The target was a DNA-binding response regulator from Gammaproteobacteria, possibly a single domain of the protein.

Target sequence: MVKARILIIEDDLEISRLTAMYLEAENYETKIVNDGLLAIDTIKRYQPDLIILDLMLPGLDGIEICKQSRCFYFSPILVLTACADDMSEVSLLKLGADDYLTKPIHGSAH

The site spanned a helix, several strands and adjoining loops. It combined nonpolar and aromatic target residues, including I6, Y22, L23, Y28, L50 and L101, with charged ones such as K3, E26 and D99. The binder was a nanobody of 114 residues.

Starting sequence: QVQLVESGGGLVQVGGSLRLSCVVSGSISSLALMGWYRQAPGKRREMVADILGTVFTNYAGSVKGRFTISRDNAKKTSYLQMNNVKPEDTGVYYCRLFFNNEYWGQGTQVTVSS

Structure prediction before any mutation:
């Protein structure tokens, strides 16, 4: 029996795959969305217990994904970004996210 | 290298409170799963609580409503607030960190006196 269902919204294929592997090893069920244009529909269909959302998605505004999902999704959203300088607690509150974490540096993976 | 150091264990009266801390040295991911496990004499090590990020928590049924796990990523510290402790809470409490690899602390003894 799985602990929870986690949706990972992350365009980097290696980061998303590794994140899913780590969580699945801890008995979470995961689903990956690499294309932000599919995010809202996938949230509705998958109904996750937690969303891990990378704001640094190319072409699509991760901030907008967070805002739009909050119209119908009320479970936790954990926002990740590589650039902490551009995000503040005020921005997190405006997003409606529950947590704002800086992504680790990619050094060991690259 | 990653090392975990627990503190805050000791003797506590039934119904009392105790706060455990686990400080992580070395580099860790903010997505690392941090948790607390315990082992009573003659029993298997069991999960008490874990936390993903700073908000996504999971608790063993026997401690739900009495214990609270929290995490301070800036301090690389996990906390276990133990309230309304019972004799069955007696044991060695271990801090656990999982990201790629599994890391354990050496444990801190909690003894609930009746």
């Amino acid at each position: 029996m799985v602990k929870a269902r986690i949706l990972i919204i992350e365009d980097d294929l290696e980061i998303s795959r590794l994140t899913a592997m780590y969580l699945e090893a801890e008995n979470y069920e995961t689903k990956i969305v690499n294309d932000g244009l599919l995010a809202i529909d996938t949230i509705k269909r998958y109904q996750p217990d937690l969303i891990i959302l990378d704001l640094m998605l190319p072409g699509l505004d991760g901030i907008e994904i967070c805002k739009q999902s909050r119209c119908f999704y009320f479970s936790p959203i954990l926002v990740l970004t590589a650039c902490a300088d551009d995000m503040s607690e005020v921005s997190l509150l405006k997003l409606g996210a529950d947590d704002y974490l800086t992504k680790p540096i990619h050094g060991s993976a690259h | 290298q990653v090392q975990l150091v627990e503190s805050g264990g000791g003797l506590v009266q039934v119904g009392g409170s105790l706060r455990l801390s686990c400080v992580v040295s070395g580099s860790i991911s903010s997505l690392a799963l941090m948790g607390w496990y315990r082992q009573a004499p003659g029993k298997r090590r069991e999960m008490v609580a874990d936390i993903l990020g700073t908000v996504f928590t999971n608790y063993a049924g026997s401690v739900k409503g009495r214990f609270t796990i929290s995490r301070d990523n800036a301090k690389k510290t996990s906390y276990l607030q133990m309230n309304n402790v019972k004799p069955e809470d007696t044991g060695v409490y271990y801090c656990r960190l999982f990201f790629n690899n599994e890391y354990w602390g050496q444990g801190t003894q909690v003894t609930v006196s009746s």

Numbering is sequential along each chain and follows no antibody scheme. Residues belong to the binder unless marked as the target's. All structures and effects on binding were computed, not measured. Each design was made from, and compared with, the best one so far, called the template.

With D50->Y, the binder was predicted to grip the target far more loosely than the starting template did. D50, in CDR2, had formed a salt bridge with target K3, and the variant had no reliable pose. A bulky, neutral ring probably could not replace the carboxylate beside that lysine.

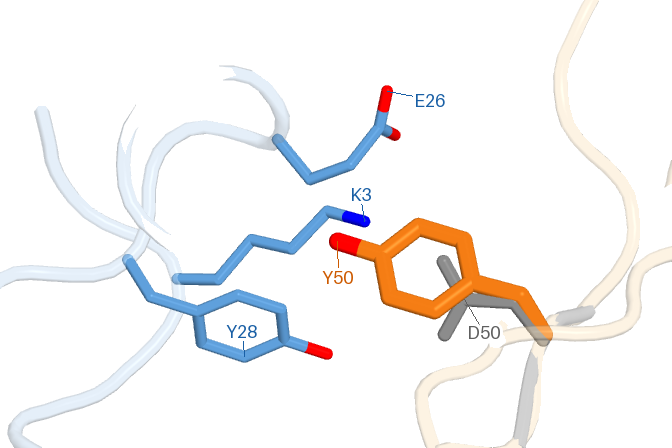
D50->Y overlaid on the template's pose near target K3, E26 and Y28, with the old side chain gray, the new one orange and target residues blue. The close-ups each come from a single predicted structure, whose polar contacts are dashed; the discussion ignores those that don't recur across predictions.

As for L31->I/F98->L, the modelled binder ended up binding about as well as before, and the template was kept. In CDR1, residue 31 moved from target L80 to target Y100. In CDR3, L98 still lay against target Y22 and E26, losing target A25 but adding a backbone hydrogen bond to that tyrosine. New CDR2 contacts may have offset losses elsewhere, including the hold of S30 on target L101 and T102.

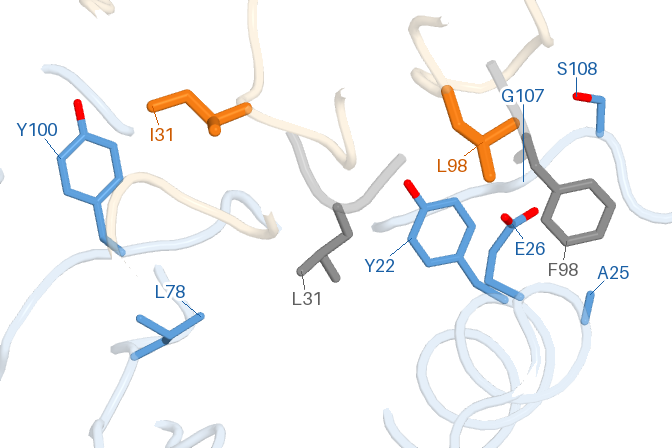
L31->I/F98->L with target Y22, A25, E26 and Y100.

The prediction made S30->R/L52->N/T54->H a heavy loser for binding. S30 had hydrogen-bonded to the backbone of target T102, L52 had rested on target L23, and T54 had hydrogen-bonded to target D99. The variant could not be placed with confidence, and no single substitution could be blamed.

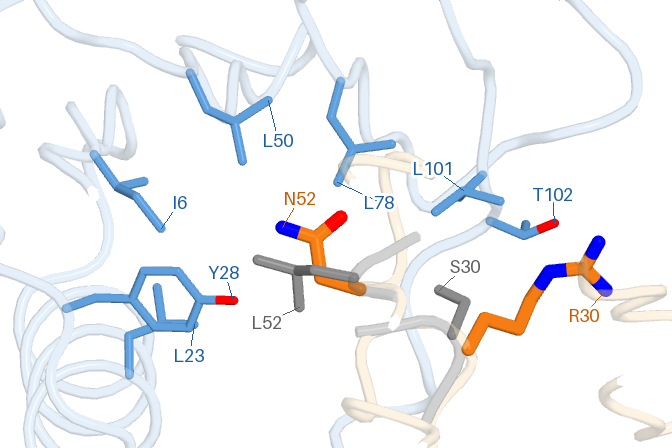
S30->R/L52->N overlaid on the template's pose near target L23, L101 and T102.

Once N100->I was in the sequence, predicted affinity was essentially unchanged, and the substitution was not kept. N100, in CDR3, had leaned on target Y22 and hydrogen-bonded to it, whereas isoleucine found no consistent partner. The asparagine's contacts therefore seemed to bring little net benefit.

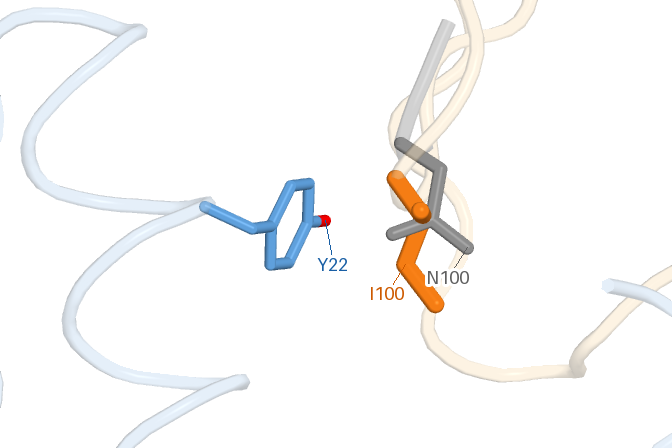
N100->I beside target Y22.

With S29->F/L33->R/N100->Y, the expected grip was far looser than the template's. In CDR1, S29 had grazed target P104 and L33 had packed against target E26, while N100 had met target Y22. Three larger side chains may have crowded the interface, but no dependable pose showed how.

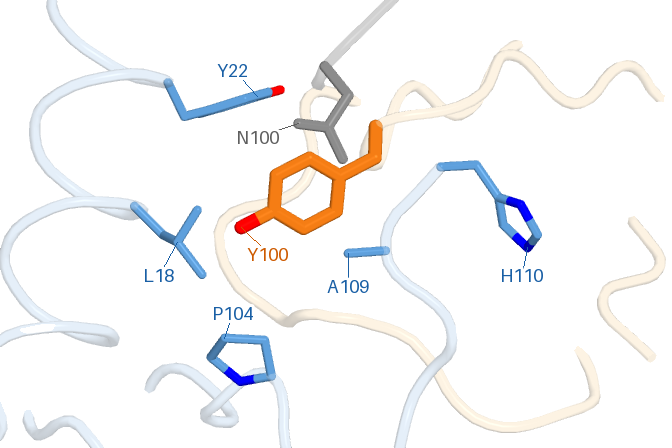
N100->Y with target L18, Y22 and P104.

As for S29->V/L33->R/T54->H, the binder ended up binding far worse in the model, with no clear pose. This design shared L33->R with one earlier poor result and T54->H with another. That cast suspicion on disturbed contacts with target E26 and D99, without isolating either.

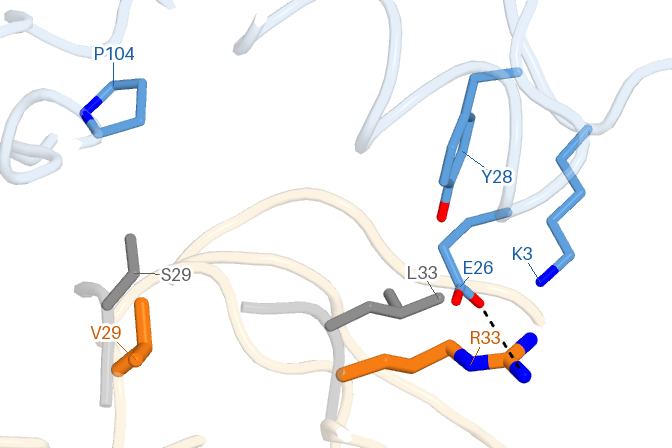
S29->V/L33->R with target K3, E26, Y28 and P104.

D50->T/G53->P/F56->M was computed to be a major loser for binding, and its placement was uncertain. It removed the charge facing target K3 and the ring that had nestled among target A4, Y28, D49 and L50. Proline would also restrict the CDR2 backbone, so any of the three could have contributed.

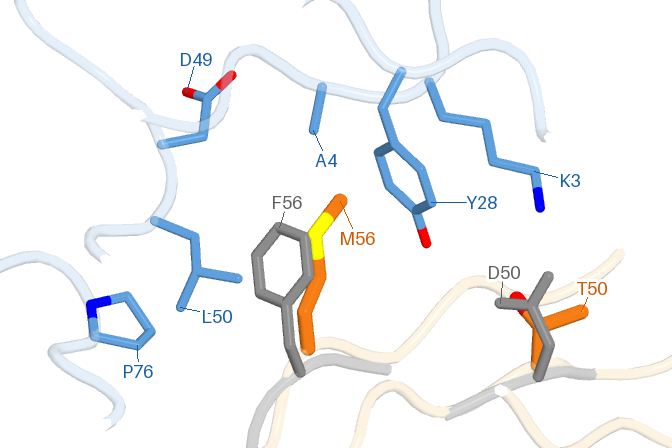
D50->T/F56->M overlaid on the template's pose near target K3, A4, Y28, D49 and L50.

Once N100->G was in the sequence, predicted affinity was higher, and this design became the template. Glycine gave up the hydrogen bond to target Y22 and only brushed that residue, so the contacts did not explain the gain. Its backbone freedom may have let CDR3 settle more comfortably.

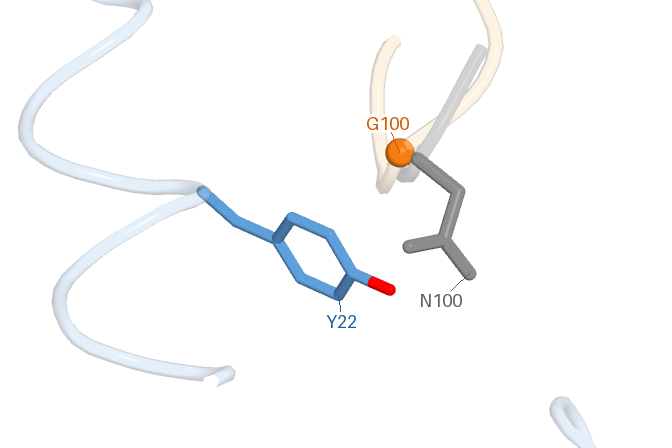
N100->G beside target Y22.

With D50->A/G53->S, the binder was predicted to hold the target far more loosely than the new template did. Alanine could not keep the salt bridge to target K3, and serine added a side chain where G53 had skimmed target L78, D99 and L101. No trustworthy pose emerged, and the two effects could not be separated.

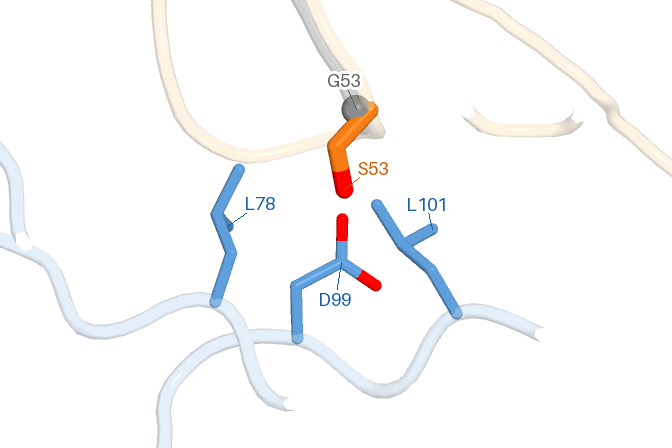
G53->S overlaid on the template's pose near target L78, D99 and L101.

As for R96->Q, modelled binding ended up far worse. R96, in CDR3, had formed a salt bridge with target E26, and the variant lacked a convincing pose. Glutamine is polar but shorter and uncharged, which suggested that the position needed arginine's charge, its reach, or both.

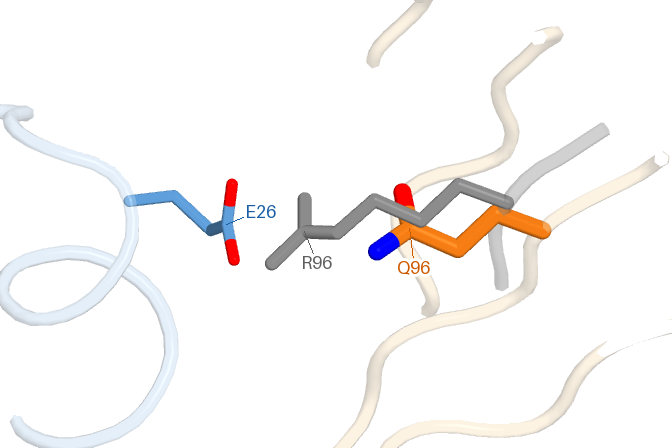
R96->Q beside target E26.

The calculation marked G53->E as a severe loser for binding. Glycine had sat close to target L78, D99 and L101, whereas the glutamate variant could not be reliably positioned. There was probably little room for a side chain, especially an acid next to the target's aspartate.

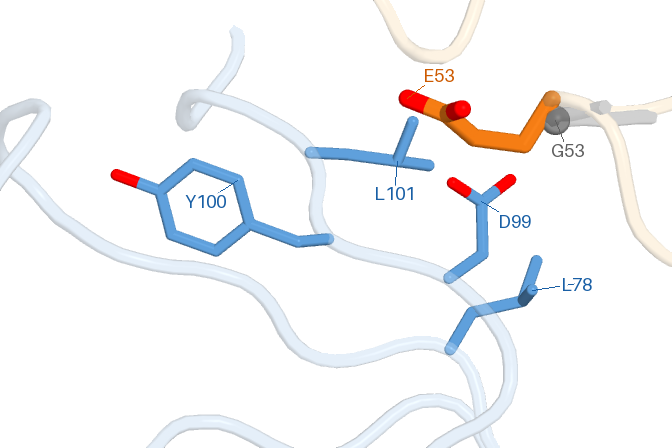
G53->E overlaid on the template's pose near target L78, D99, Y100 and L101.

Once D50->G/T54->E was in the sequence, expected affinity was far lower and the pose was unresolved. The salt bridge to target K3 was again removed, and an acid replaced the threonine that had hydrogen-bonded to target D99. Lost attraction and new repulsion were both plausible causes.

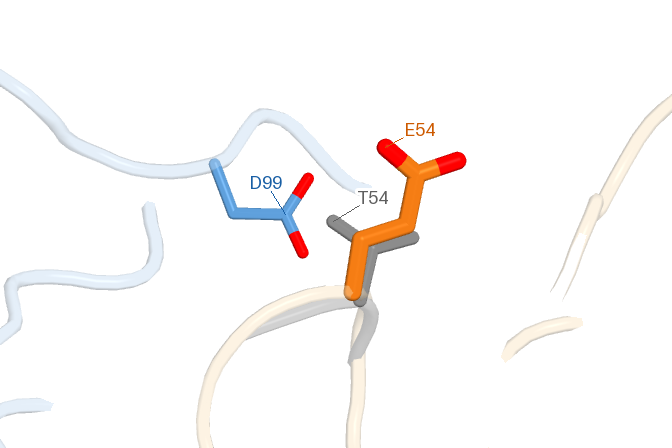
T54->E beside target D99.

With S30->G/N58->H, the binder was predicted to grip more tightly than the template did, and both substitutions were carried forward. G30 lost the hydrogen bond to target T102 and kept only a faint contact with target L101. In CDR2, H58 packed against target K3, which asparagine had hardly reached. Either that packing or a freer CDR1 could have accounted for the gain.

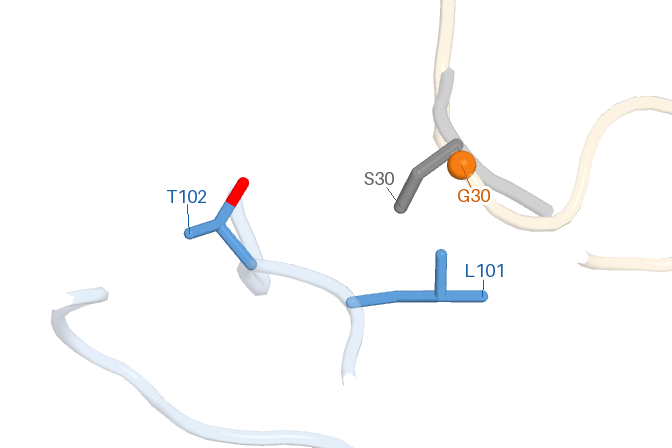
S30->G with target L101 and T102.

As for L33->I/T54->R/F99->M, the modelled binder ended up binding better and became the template. I33 stayed against target E26, while M99 in CDR3 retained little of phenylalanine's contact with target Y22. R54 kept the backbone hydrogen bond to target D99 and added a salt bridge to it. Elsewhere, L31 gained contact with target Y22 and F56 with target I6, while L52 eased away from target L23 and F98 from target A25. The new charge pair was an appealing explanation, but T54->R was never tested alone.

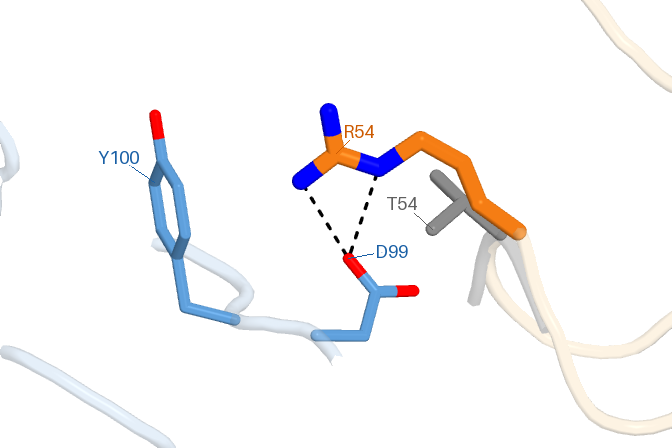
T54->R with target D99 and Y100.

G30->P/L52->E came out as a heavy loser for predicted binding, with no settled pose. G30 had lightly touched target L101, T102 and P104, and L52 had lain at the edge of target I6, L23, Y28 and L50. A charge would probably be costly in that greasy patch, although proline might also have distorted CDR1.

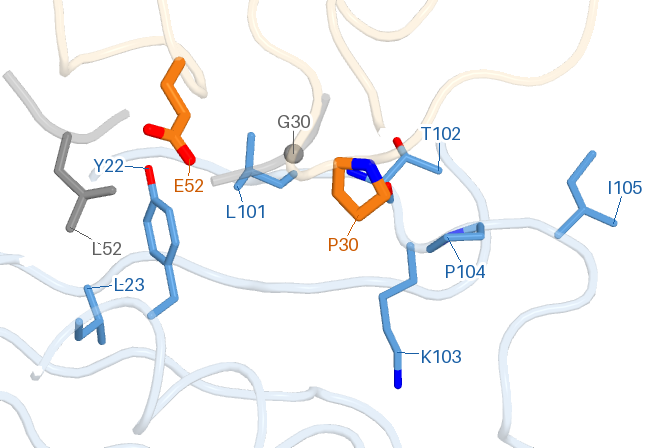
G30->P/L52->E with target L23, L101, T102 and P104.

Once I33->T/L52->K was in the sequence, computed affinity was far lower, again without a credible pose. Lysine brought the opposite charge to the same nonpolar patch, and threonine offered less hydrocarbon to pack against target E26. Every polar replacement of L52 had fared badly, though always alongside other substitutions.

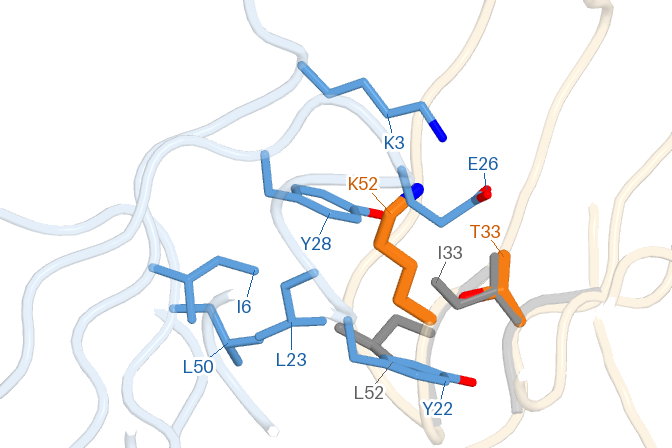
I33->T/L52->K overlaid on the template's pose near target I6, L23, E26, Y28 and L50.

With G30->L/L31->A, the predicted grip was about as tight as the template's, and neither substitution was adopted. L30 gained packing against target A84, Y100 and T102. A31 kept the backbone hydrogen bond to target Y22 and the contact with target I105, but lost leucine's packing against target Y22 and L101. Bulk added at one position may have compensated for bulk removed at the next.

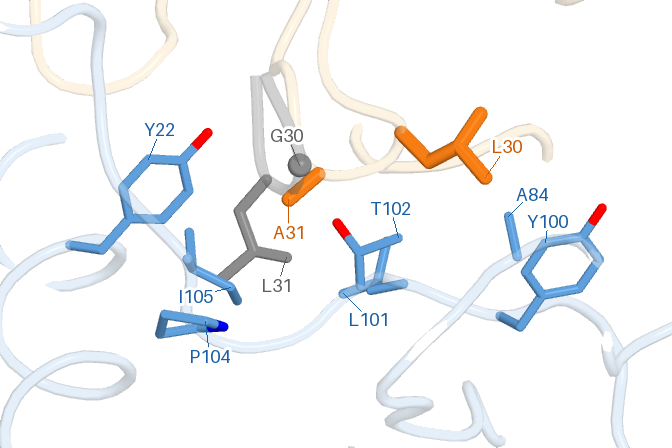
G30->L/L31->A with target Y22, A84, Y100, L101, T102 and I105.

The best design overall carried S30->G/L33->I/T54->R/N58->H/F99->M/N100->G and was predicted to bind far better than the starting nanobody, with a confidently modelled interface.

Final sequence: QVQLVESGGGLVQVGGSLRLSCVVSGSISGLAIMGWYRQAPGKRREMVADILGRVFTHYAGSVKGRFTISRDNAKKTSYLQMNNVKPEDTGVYYCRLFMGNEYWGQGTQVTVSS

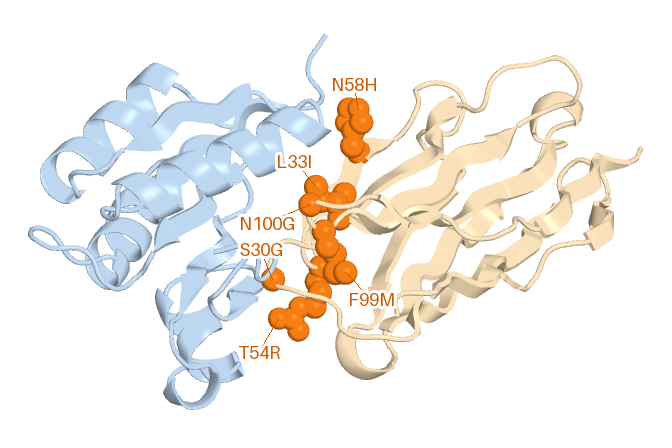
The whole final complex, with the target pale blue, the binder pale orange and the side chains that differ from the start as orange spheres.

The predictions favored a binder that matched the target's charges, with an acid at 50 for target K3 and arginine at 96 for target E26, each supported by a single substitution. Arginine at 54 for target D99 and histidine at 58 against target K3 were favored only as parts of combinations. Nonpolar side chains carried much of the remaining interface: F56 in the patch around target Y28, I33 against target E26, and L31 and F98 at target Y22, where both also made backbone hydrogen bonds. Positions 31 and 98 accepted other nonpolar residues in the combinations tried.

The models also favored glycine at 53 and 100, and did not require the side-chain hydrogen bonds at 30 or 100. They argued against removing the charge at 50 or 96 and against placing an acid at 53. Less certainly, because these came only in combination, they disfavored polar or charged residues at 33 and 52, and histidine or glutamate at 54.